Side-chain swaps in a minibinder for UDP-N-acetylglucosamine kinase

The target is a bacterial UDP-N-acetylglucosamine kinase.

Target sequence: MPECYIIAGSNGAGKTTFAREFLPRYAHCINFINPDLIAGGLSPFDPDLALARAGRLVLEEIKARVVRRADFGFETTLSGRTYLRQIRSIRALGYRVHMFYLWIPSPELALERIRDRVESGGHNVPEPDVRRRYGRTLRNLFTVYRSELDSLHFFDNSTTEPRLVFHDDRGNVTILEHLLYDRLLKASGGPP

Starting binder: QRFREFFDEDDPLVREVLRRIDPDNPAAFLLLFIYEFTGGFPDLIRRLLRRGFRFDDDFRFFFR

Folding the sequences together gives this model.
């Protein structure tokens, strides 16, 4: 049965380090879609169009891997609901979909890491958007995505090593950090 | 085709796109996927809208 692996979390959450150093405990032989290789052949004279074309090509790469029944993975911020369509389509074609979510404890930490990224040449996101998306992303995970996955492993990545908070294998939930888990559920179902 | 359930309409940028592009048009889905792929950068999406962002038939697999 072909497998799809998703590493999710905000910018600066440690997704690439996690993929290299911690993910092998849970999966092997992961062929990740590399957006830098996709974008590297695009025109440097029109950065906006290059980013748009890179996003389009990620969708094409997912399609190609699914056609040949290859195991694959990708990273996402999970900042909206368009990935839900991809997950449902992939599962309907016989894939199992596994998510590894990297959580950080505050929008202030997200803003600090975004500032460091901007100083290194990355994209800025306005502070009101960061704060709104921080709460929205967590709510989306618990209310939209969790039930659509074959497995979810949720990590507190606030320190140097990721710490597993819970994992959910199609409703078979194992909780390691009960107080944090309860707070996360309450936060995801909080006021609109 | 019905894409609306895949749009986070609590996001003001999403509502802005859907005012300009029919939610059932595959162009709306692709533009909002690009928005999410880039980590949620509204100004990029607004610049693409002003330029008359276009789609082609090669994305039909994703929009059935």
């Amino acid at each position: 049965m072909p497998e799809c692996y998703i590493i999710a979390g905000s910018n600066g959450a440690g997704k690439t380090t996690f993929a290299r150093e911690f993910l092998p405990r849970y999966a092997h032989c992961i062929n990740f879609i590399n957006p830098d290789l996709i974008a590297g052949g695009l025109s440097p004279f029109d950065p906006d169009l290059a980013l748009a074309r890179a996003g389009r090509l990620v969708l094409e790469e997912i399609k190609a891997r699914v056609v040949r029944r290859a195991d694959f993975g990708f990273e996402t911020t999970l900042s909206g609901r368009t990935y839900l369509r991809q997950i449902r389509s992939i599962r309907a074609l016989g894939y199992r979909v596994h998510m590894f979510y990297l959580w950080i404890p505050s929008p202030e930490l997200a803003l600090e890491r975004i500032r460091d990224r901007v100083e290194s040449g990355g994209h800025n996101v306005p502070e009101p958007d960061v704060r709104r998306r921080y709460g929205r992303t967590l709510r989306n995970l618990f209310t939209v995505y969790r039930s659509e996955l074959d497995s979810l492993h949720f990590f507190d990545n606030s320190t140097t090593e990721p710490r597993l908070v819970f994992h959910d294998d199609r409703g078979n939930v194992t909780i390691l950090e009960h107080l944090l888990y309860d707070r996360l559920l309450k936060a995801s179902g909080g006021p609109p | 085709q019905r894409f609306r359930e895949f749009f986070d309409e609590d996001d003001p940028l999403v509502r802005e796109v859907l005012r300009r592009i029919d939610p059932d048009n595959p162009a709306a889905f692709l533009l909002l996927f690009i928005y999410e792929f880039t980590g949620g950068f509204p100004d990029l999406i607004r610049r693409l809208l002003r330029r008359g962002f276009r789609f082609d038939d090669d994305f039909r697999f994703f929009f059935r």

Every structure and effect described here comes from comparing computer predictions, and none is measured.

The first variant is F33I+E36A+D56S+F62S. In the starting binder, our first reference, F33 in helix 2 lies against target G55, V58, L59, T82 and Y83, while E36 hydrogen-bonds to target G80, R81 and T82. In the binder's tail, D56 has no steady partner and F62 rests on target L59 and E60. When these swaps are introduced, predicted binding is greatly weakened. No reliable bound arrangement emerges. Losing aromatic surface and a polar anchor together is a plausible cause, though their shares cannot be separated.

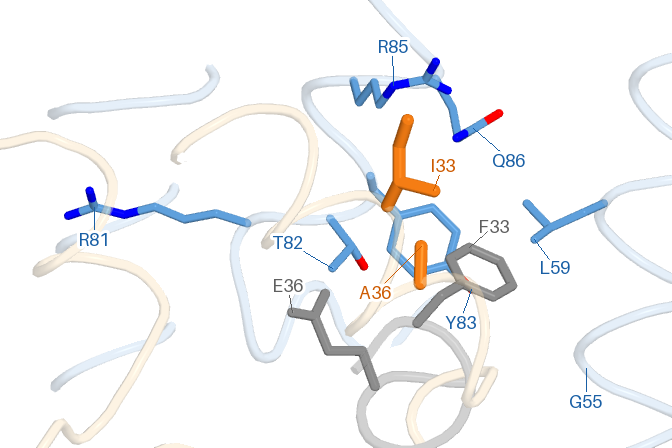
E36A and F33I laid onto the earlier pose near target L59, T82 and Y83, with old side chains gray, new ones orange and target residues blue. These views use one predicted model apiece and draw its polar contacts as dashes; the text goes by what most predictions agree on, which may be fewer bonds.

Next comes E36D alone, which shortens the acid bonded to target G80, R81 and T82. This variant is predicted to engage the target far more strongly and becomes the reference. D36 keeps hydrogen bonds to the R81 and T82 backbone and to the T82 side chain, and now touches Y83. Binder F7 and D8 also reach target T82 and R81, although binder D11 loses its salt bridge to R132. The shorter, less flexible acid probably lets the binder sit more snugly here.

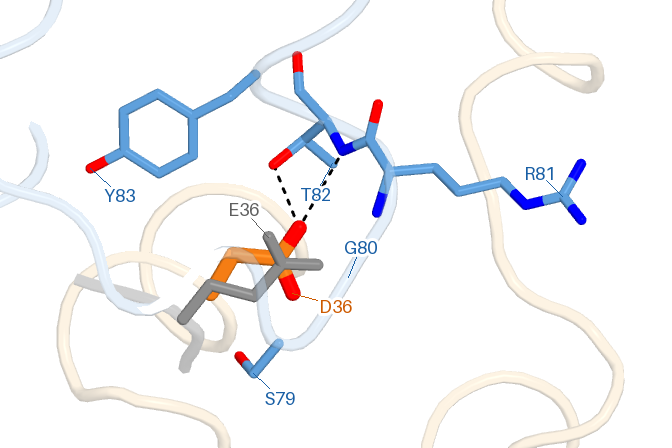
E36D beside target G80, R81, T82 and Y83.

L48D replaces a helix 3 leucine that leans on target A52. The swap sharply reduces predicted affinity, and the binder has no dependable placement. It likely does harm by putting a charge on a hydrophobic contact, close to the target's own acidic D48.

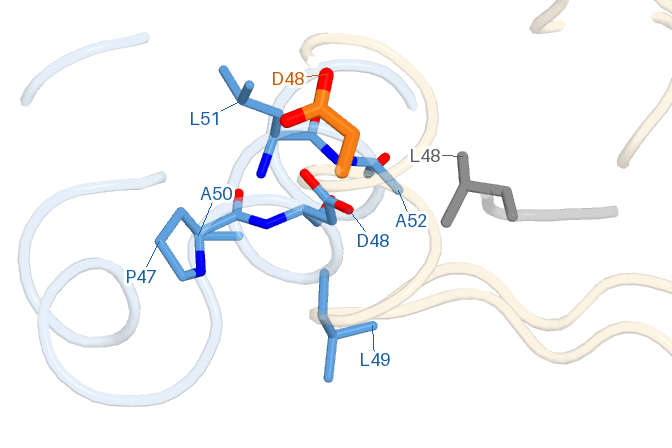
L48D laid onto the earlier pose near target D48, L49 and A52.

In F3Y+L30F+P42S, the outgoing residues are F3, which contacts target R85, L30 in helix 2, which contacts R56, and P42 in helix 3, which grazes D129 and R132. The affinity prediction is a steep decline from the reference. The binding geometry becomes uncertain, so no contact explains the result and no single swap can be blamed.

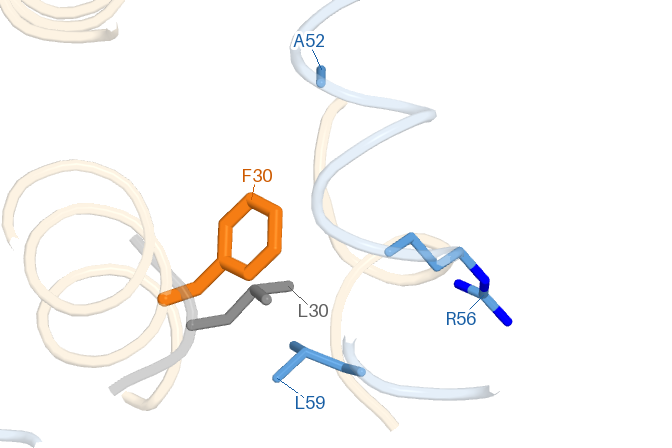
L30F near target A52, R56 and L59.

Y35W+F41L+R51E alters two light contacts, binder Y35 with target R132 and binder F41 with P126, D129 and R133. It also reverses the charge of binder R51, which pairs with target D46. With these swaps, modelled binding is much weaker, and no trustworthy complex forms. Turning a salt bridge into a meeting of acids is a reasonable suspect, but the other swaps may contribute.

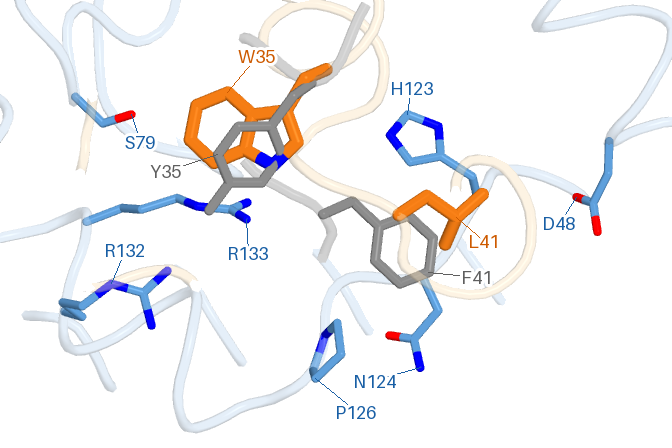
F41L and Y35W near target P126, R132 and R133.

L30F+F41D+R64D changes the leucine against target R56, the phenylalanine skimming P126, D129 and R133, and a terminal arginine with no steady partner. This variant is expected to bind more strongly and takes over as the reference. F30 spreads across target G55, R56 and L59, D41 touches H123, and D64 remains free. Binder D36 and F53 gain contacts with target S79 and A52. The ring's wider coverage may help, but L30F also belonged to the much weaker F3Y+L30F+P42S, so the credit goes to the combination.

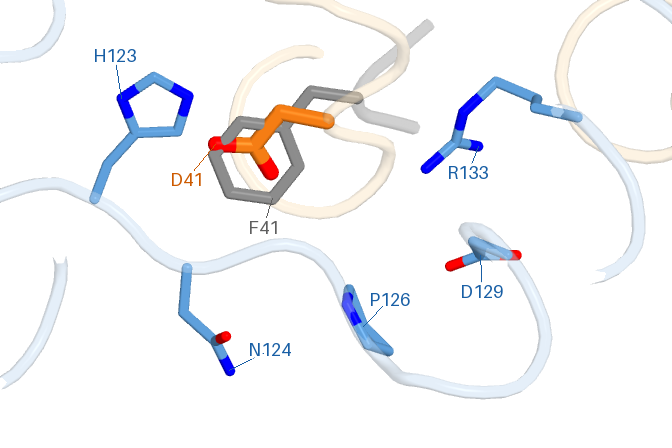
F41D near target H123, D129 and R133.

The next variant is L48M+R51I+R60L. Binder L48 now touches target D48, R51 pairs with D46, and R60 sits near the like-charged R56. The swaps lower predicted affinity. M48 contacts target A52, I51 contacts L49, and L60 only brushes R85. Binder R47 takes over the bridge to D46, but R47 and L44 lose close contact with target D48 and L51, respectively. Helix 3 may be less well seated without R51, although that swap is not isolated.

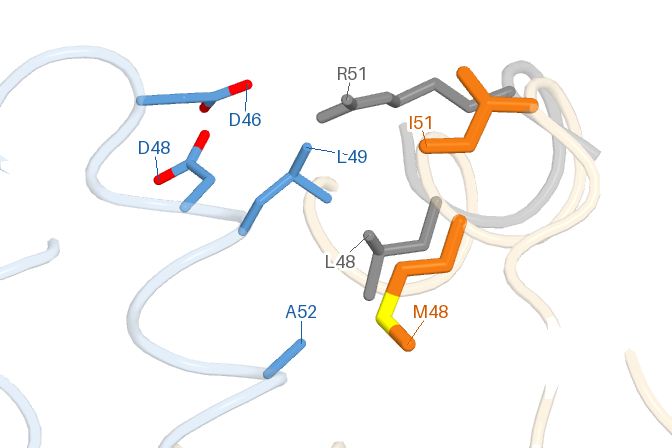
R51I and L48M near target D46, D48, L49 and A52.

L44F enlarges a helix 3 residue resting on target D48 and L51. The forecast for affinity is a decline from the reference. F44 keeps the same partners, but contacts shift elsewhere. Binder F33 trades target T82 for V58, D36 trades its backbone hydrogen bond to T77 for a bond to T76, and D8 leaves R81. The bulkier ring seems to nudge the binder out of its better fit.

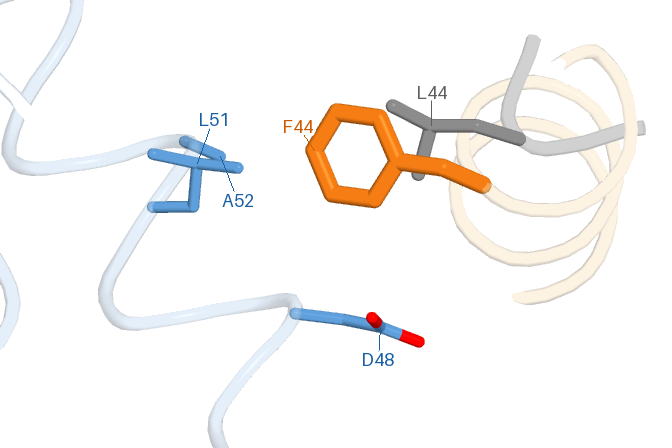
L44F beside target D48, L51 and A52.

F6Y adds a hydroxyl to a ring in the binder's opening loop. F6 lies against target L84 and R85, and its backbone hydrogen-bonds to that of T82. With this swap, computed binding is essentially unchanged, and the reference stays. Y6 keeps all these contacts, so the hydroxyl appears to be tolerated without adding anything.

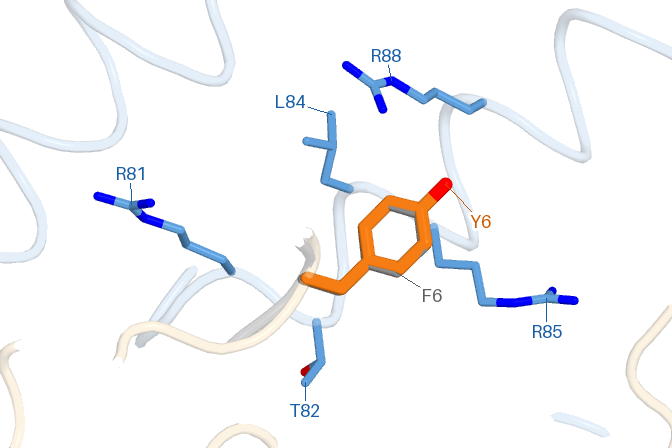
F6Y beside target T82, L84 and R85.

R47T replaces a helix 3 arginine that lies along target D48 and forms a salt bridge with it. The variant is predicted to hold the target less strongly than the reference does. T47 hardly reaches D48, and binder D36 and F53 lose target S79 and A52. Threonine offers neither the length nor the charge of arginine, which probably explains the drop.

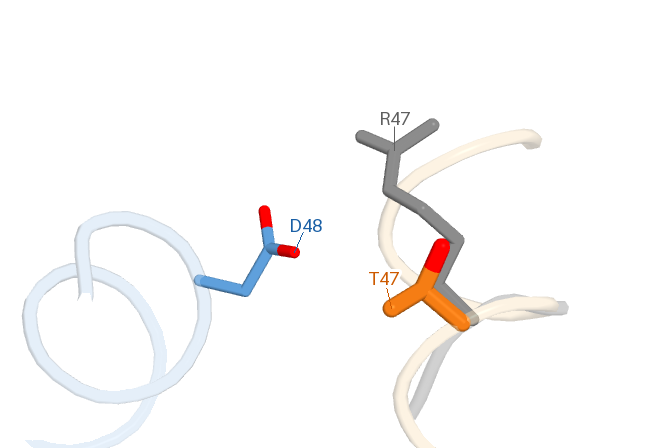
R47T beside target D48.

R47A trims the same partner of target D48 to a methyl group. This swap reduces expected affinity. A47 makes only a glancing contact, and a new salt bridge between binder D11 and target R136 does not compensate. Alanine suits helices well, so the two results together point to the missing arginine interaction more than to threonine's awkwardness in a helix.

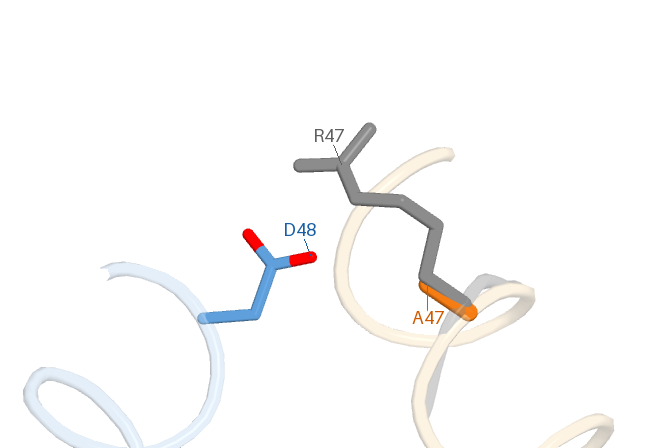
R47A beside target D48.

Now consider F3Y+F29Y+P42S+R60D. Binder F3 touches target R85, F29 in helix 2 touches T82 and R85, P42 touches D129, and R60 lies near the positive R56. Predicted affinity improves, making this variant the reference. Y29 keeps its ring contacts and adds hydrogen bonds to target Q86 and the T82 backbone. D60 exchanges a likely repulsion for a salt bridge to R85, and binder F63 gains target S89 and L93. Y3 stays on R85, while S42 only skims the target. Y29 and D60 offer the clearest chemical explanation, though neither is tested alone. Notice that all the swaps of F3Y+L30F+P42S are now present, so their effect appears to depend on context.

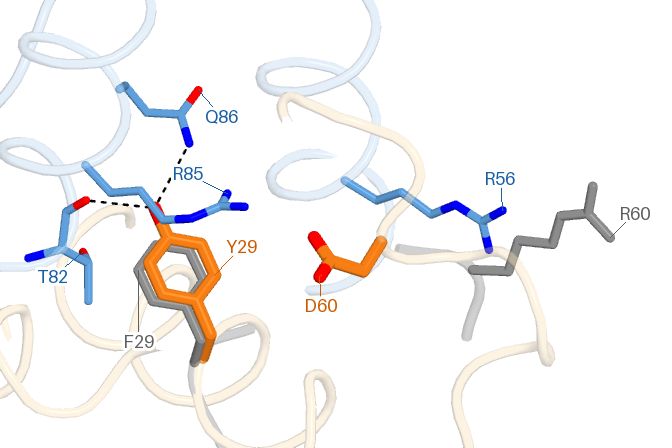
F29Y and R60D near target R56, T82, R85 and Q86.

F33E+F37M+G40D changes both helix 2 rings at the center of the interface and a nearby loop glycine. F33 covers target G55, L59, T82 and Y83, F37 covers P35, A54, G55 and V58, and G40 grazes S79, D129, R132 and R133. When these swaps enter the reference, predicted binding falls sharply. E33 hydrogen-bonds to target Q86, D40 bonds to T77 and S79, and M37 shifts toward L59 and Y83. However, binder F6, Y29 and D36 lose their bonds to target T82, Q86 and T77, respectively. New polar contacts seem a poor trade for aromatic cover on this largely hydrophobic patch.

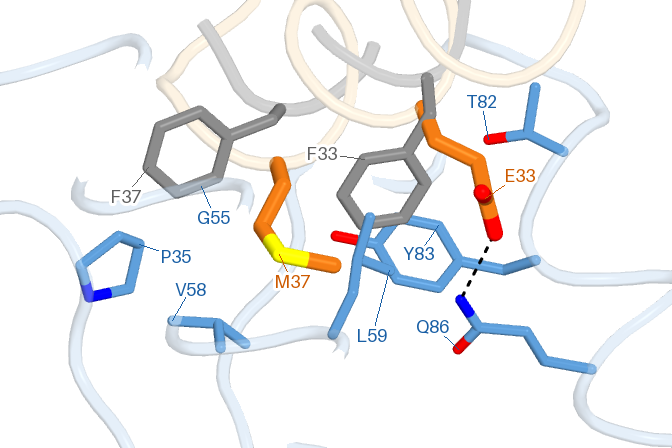
F37M and F33E near target P35, G55, V58, L59, Y83 and Q86.

F6Q puts a polar amide in place of the ring against target L84 and R85. This variant is modelled as binding less strongly than the reference. Q6 keeps the backbone bond to T82 and adds a hydrogen bond to R85, but loses L84. Since tyrosine preserves both that contact and the predicted affinity, the ring's hydrophobic surface is probably what counts.

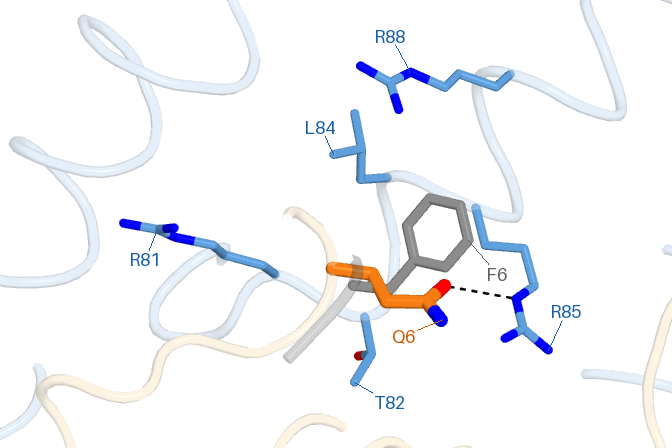
F6Q beside target T82, L84 and R85.

In F7M+D8P+G40P+L44K, binder F7 starts out against target T82, while D8 touches R81 and pairs with R136. G40 lightly contacts the target around S79 and R133, and L44 rests on D48 and L51. The swaps greatly reduce predicted affinity, leaving no credible docked position. The lost salt bridge, prolines that restrict the loops, and a charge at a hydrophobic contact could each contribute.

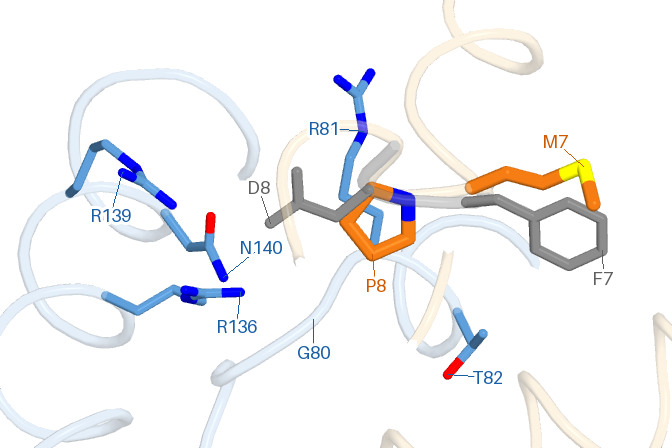
D8P and F7M laid onto the earlier pose near target R81, T82 and R136.

R2K+F6Y+F63L changes binder R2, near the like-charged target R85, F6, against L84 and R85, and F63 in the tail, against V66, S89 and L93. The affinity prediction shows no real departure from the reference, which is retained. K2 has no steady partner, Y6 mirrors F6, and L63 keeps the old contacts while adding target K63 and I90. Binder D64 gains a bridge to target R85, and F53 loses L49. Leucine appears to be an adequate substitute at this hydrophobic site.

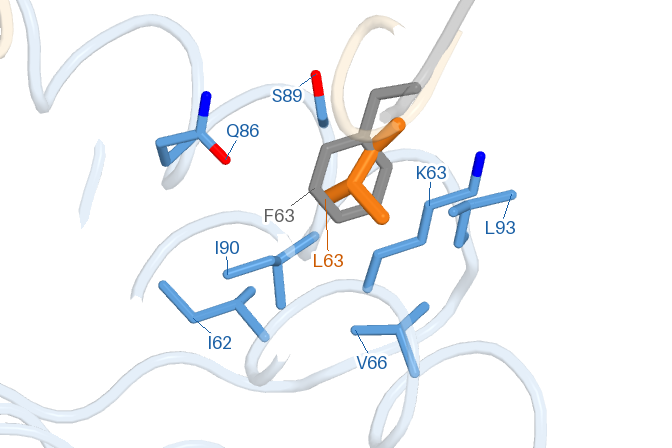
F63L near target V66, S89, I90 and L93.

F62W enlarges a tail residue that touches target K63. With this swap, expected binding stays about the same, and the reference stands. W62 contacts target I62, K63, V66 and S89 and hydrogen-bonds to the L59 backbone, while binder F37 loses V58. That loss may offset the gains, a reminder that more contacts need not mean higher predicted affinity.

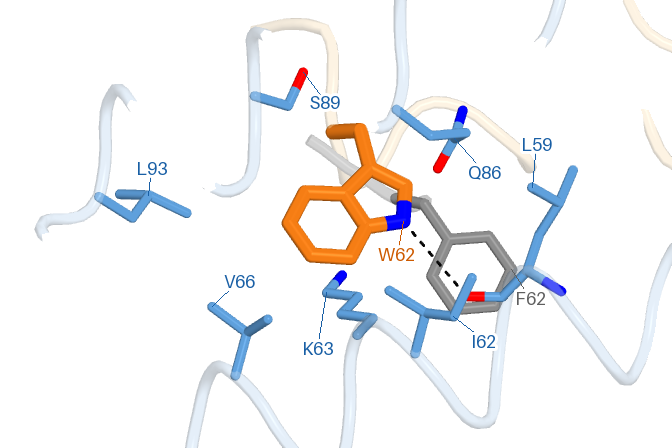
F62W near target L59, I62, K63, V66 and S89.

The best design overall carries F3Y+F29Y+L30F+E36D+F41D+P42S+R60D+R64D. It has a confidently modelled interface and is predicted to bind far more strongly than the starting binder.

Final binder: QRYREFFDEDDPLVREVLRRIDPDNPAAYFLLFIYDFTGGDSDLIRRLLRRGFRFDDDFDFFFD

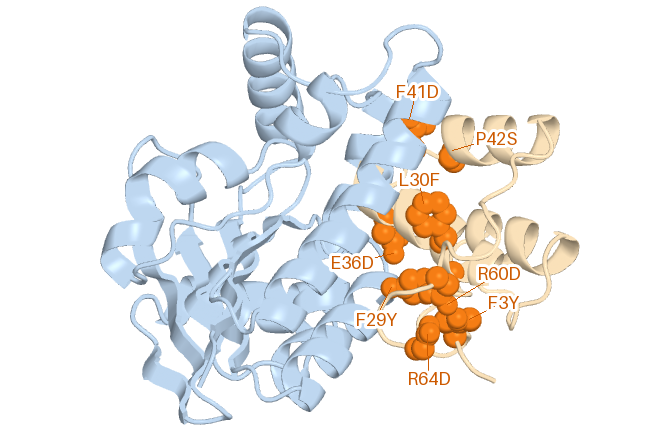
The final complex, with the target pale blue, the binder pale orange and the side chains that differ from the start as orange spheres.

The predictions favor a binder with an aromatic center and well-placed polar anchors. The clearest preference is for aspartate over glutamate at binder position 36, bonded to target R81 and T82. Around it, F33 and F37 cover the patch formed by target G55, V58, L59 and Y83. F30 against target R56 and L59, and Y29 bonded to T82 and Q86, belong to favored combinations. Binder position 6 prefers phenylalanine or tyrosine against target L84, and the tail tolerates other hydrophobic side chains at 62 and 63.

At the edges, the predictions favor complementary charges: binder arginines at 47 and 51 for target D48 and D46, and binder acids such as D8 and D60 for target R136 and R85. Leucine suits binder positions 44 and 48. The changes to avoid are a ring at 44, an acid at 48, a short neutral residue at 47 and glutamine at 6. On the weaker evidence of combined swaps, the predictions also disfavor replacing the central rings, removing the positive charge at 51, or placing prolines at 8 and 40.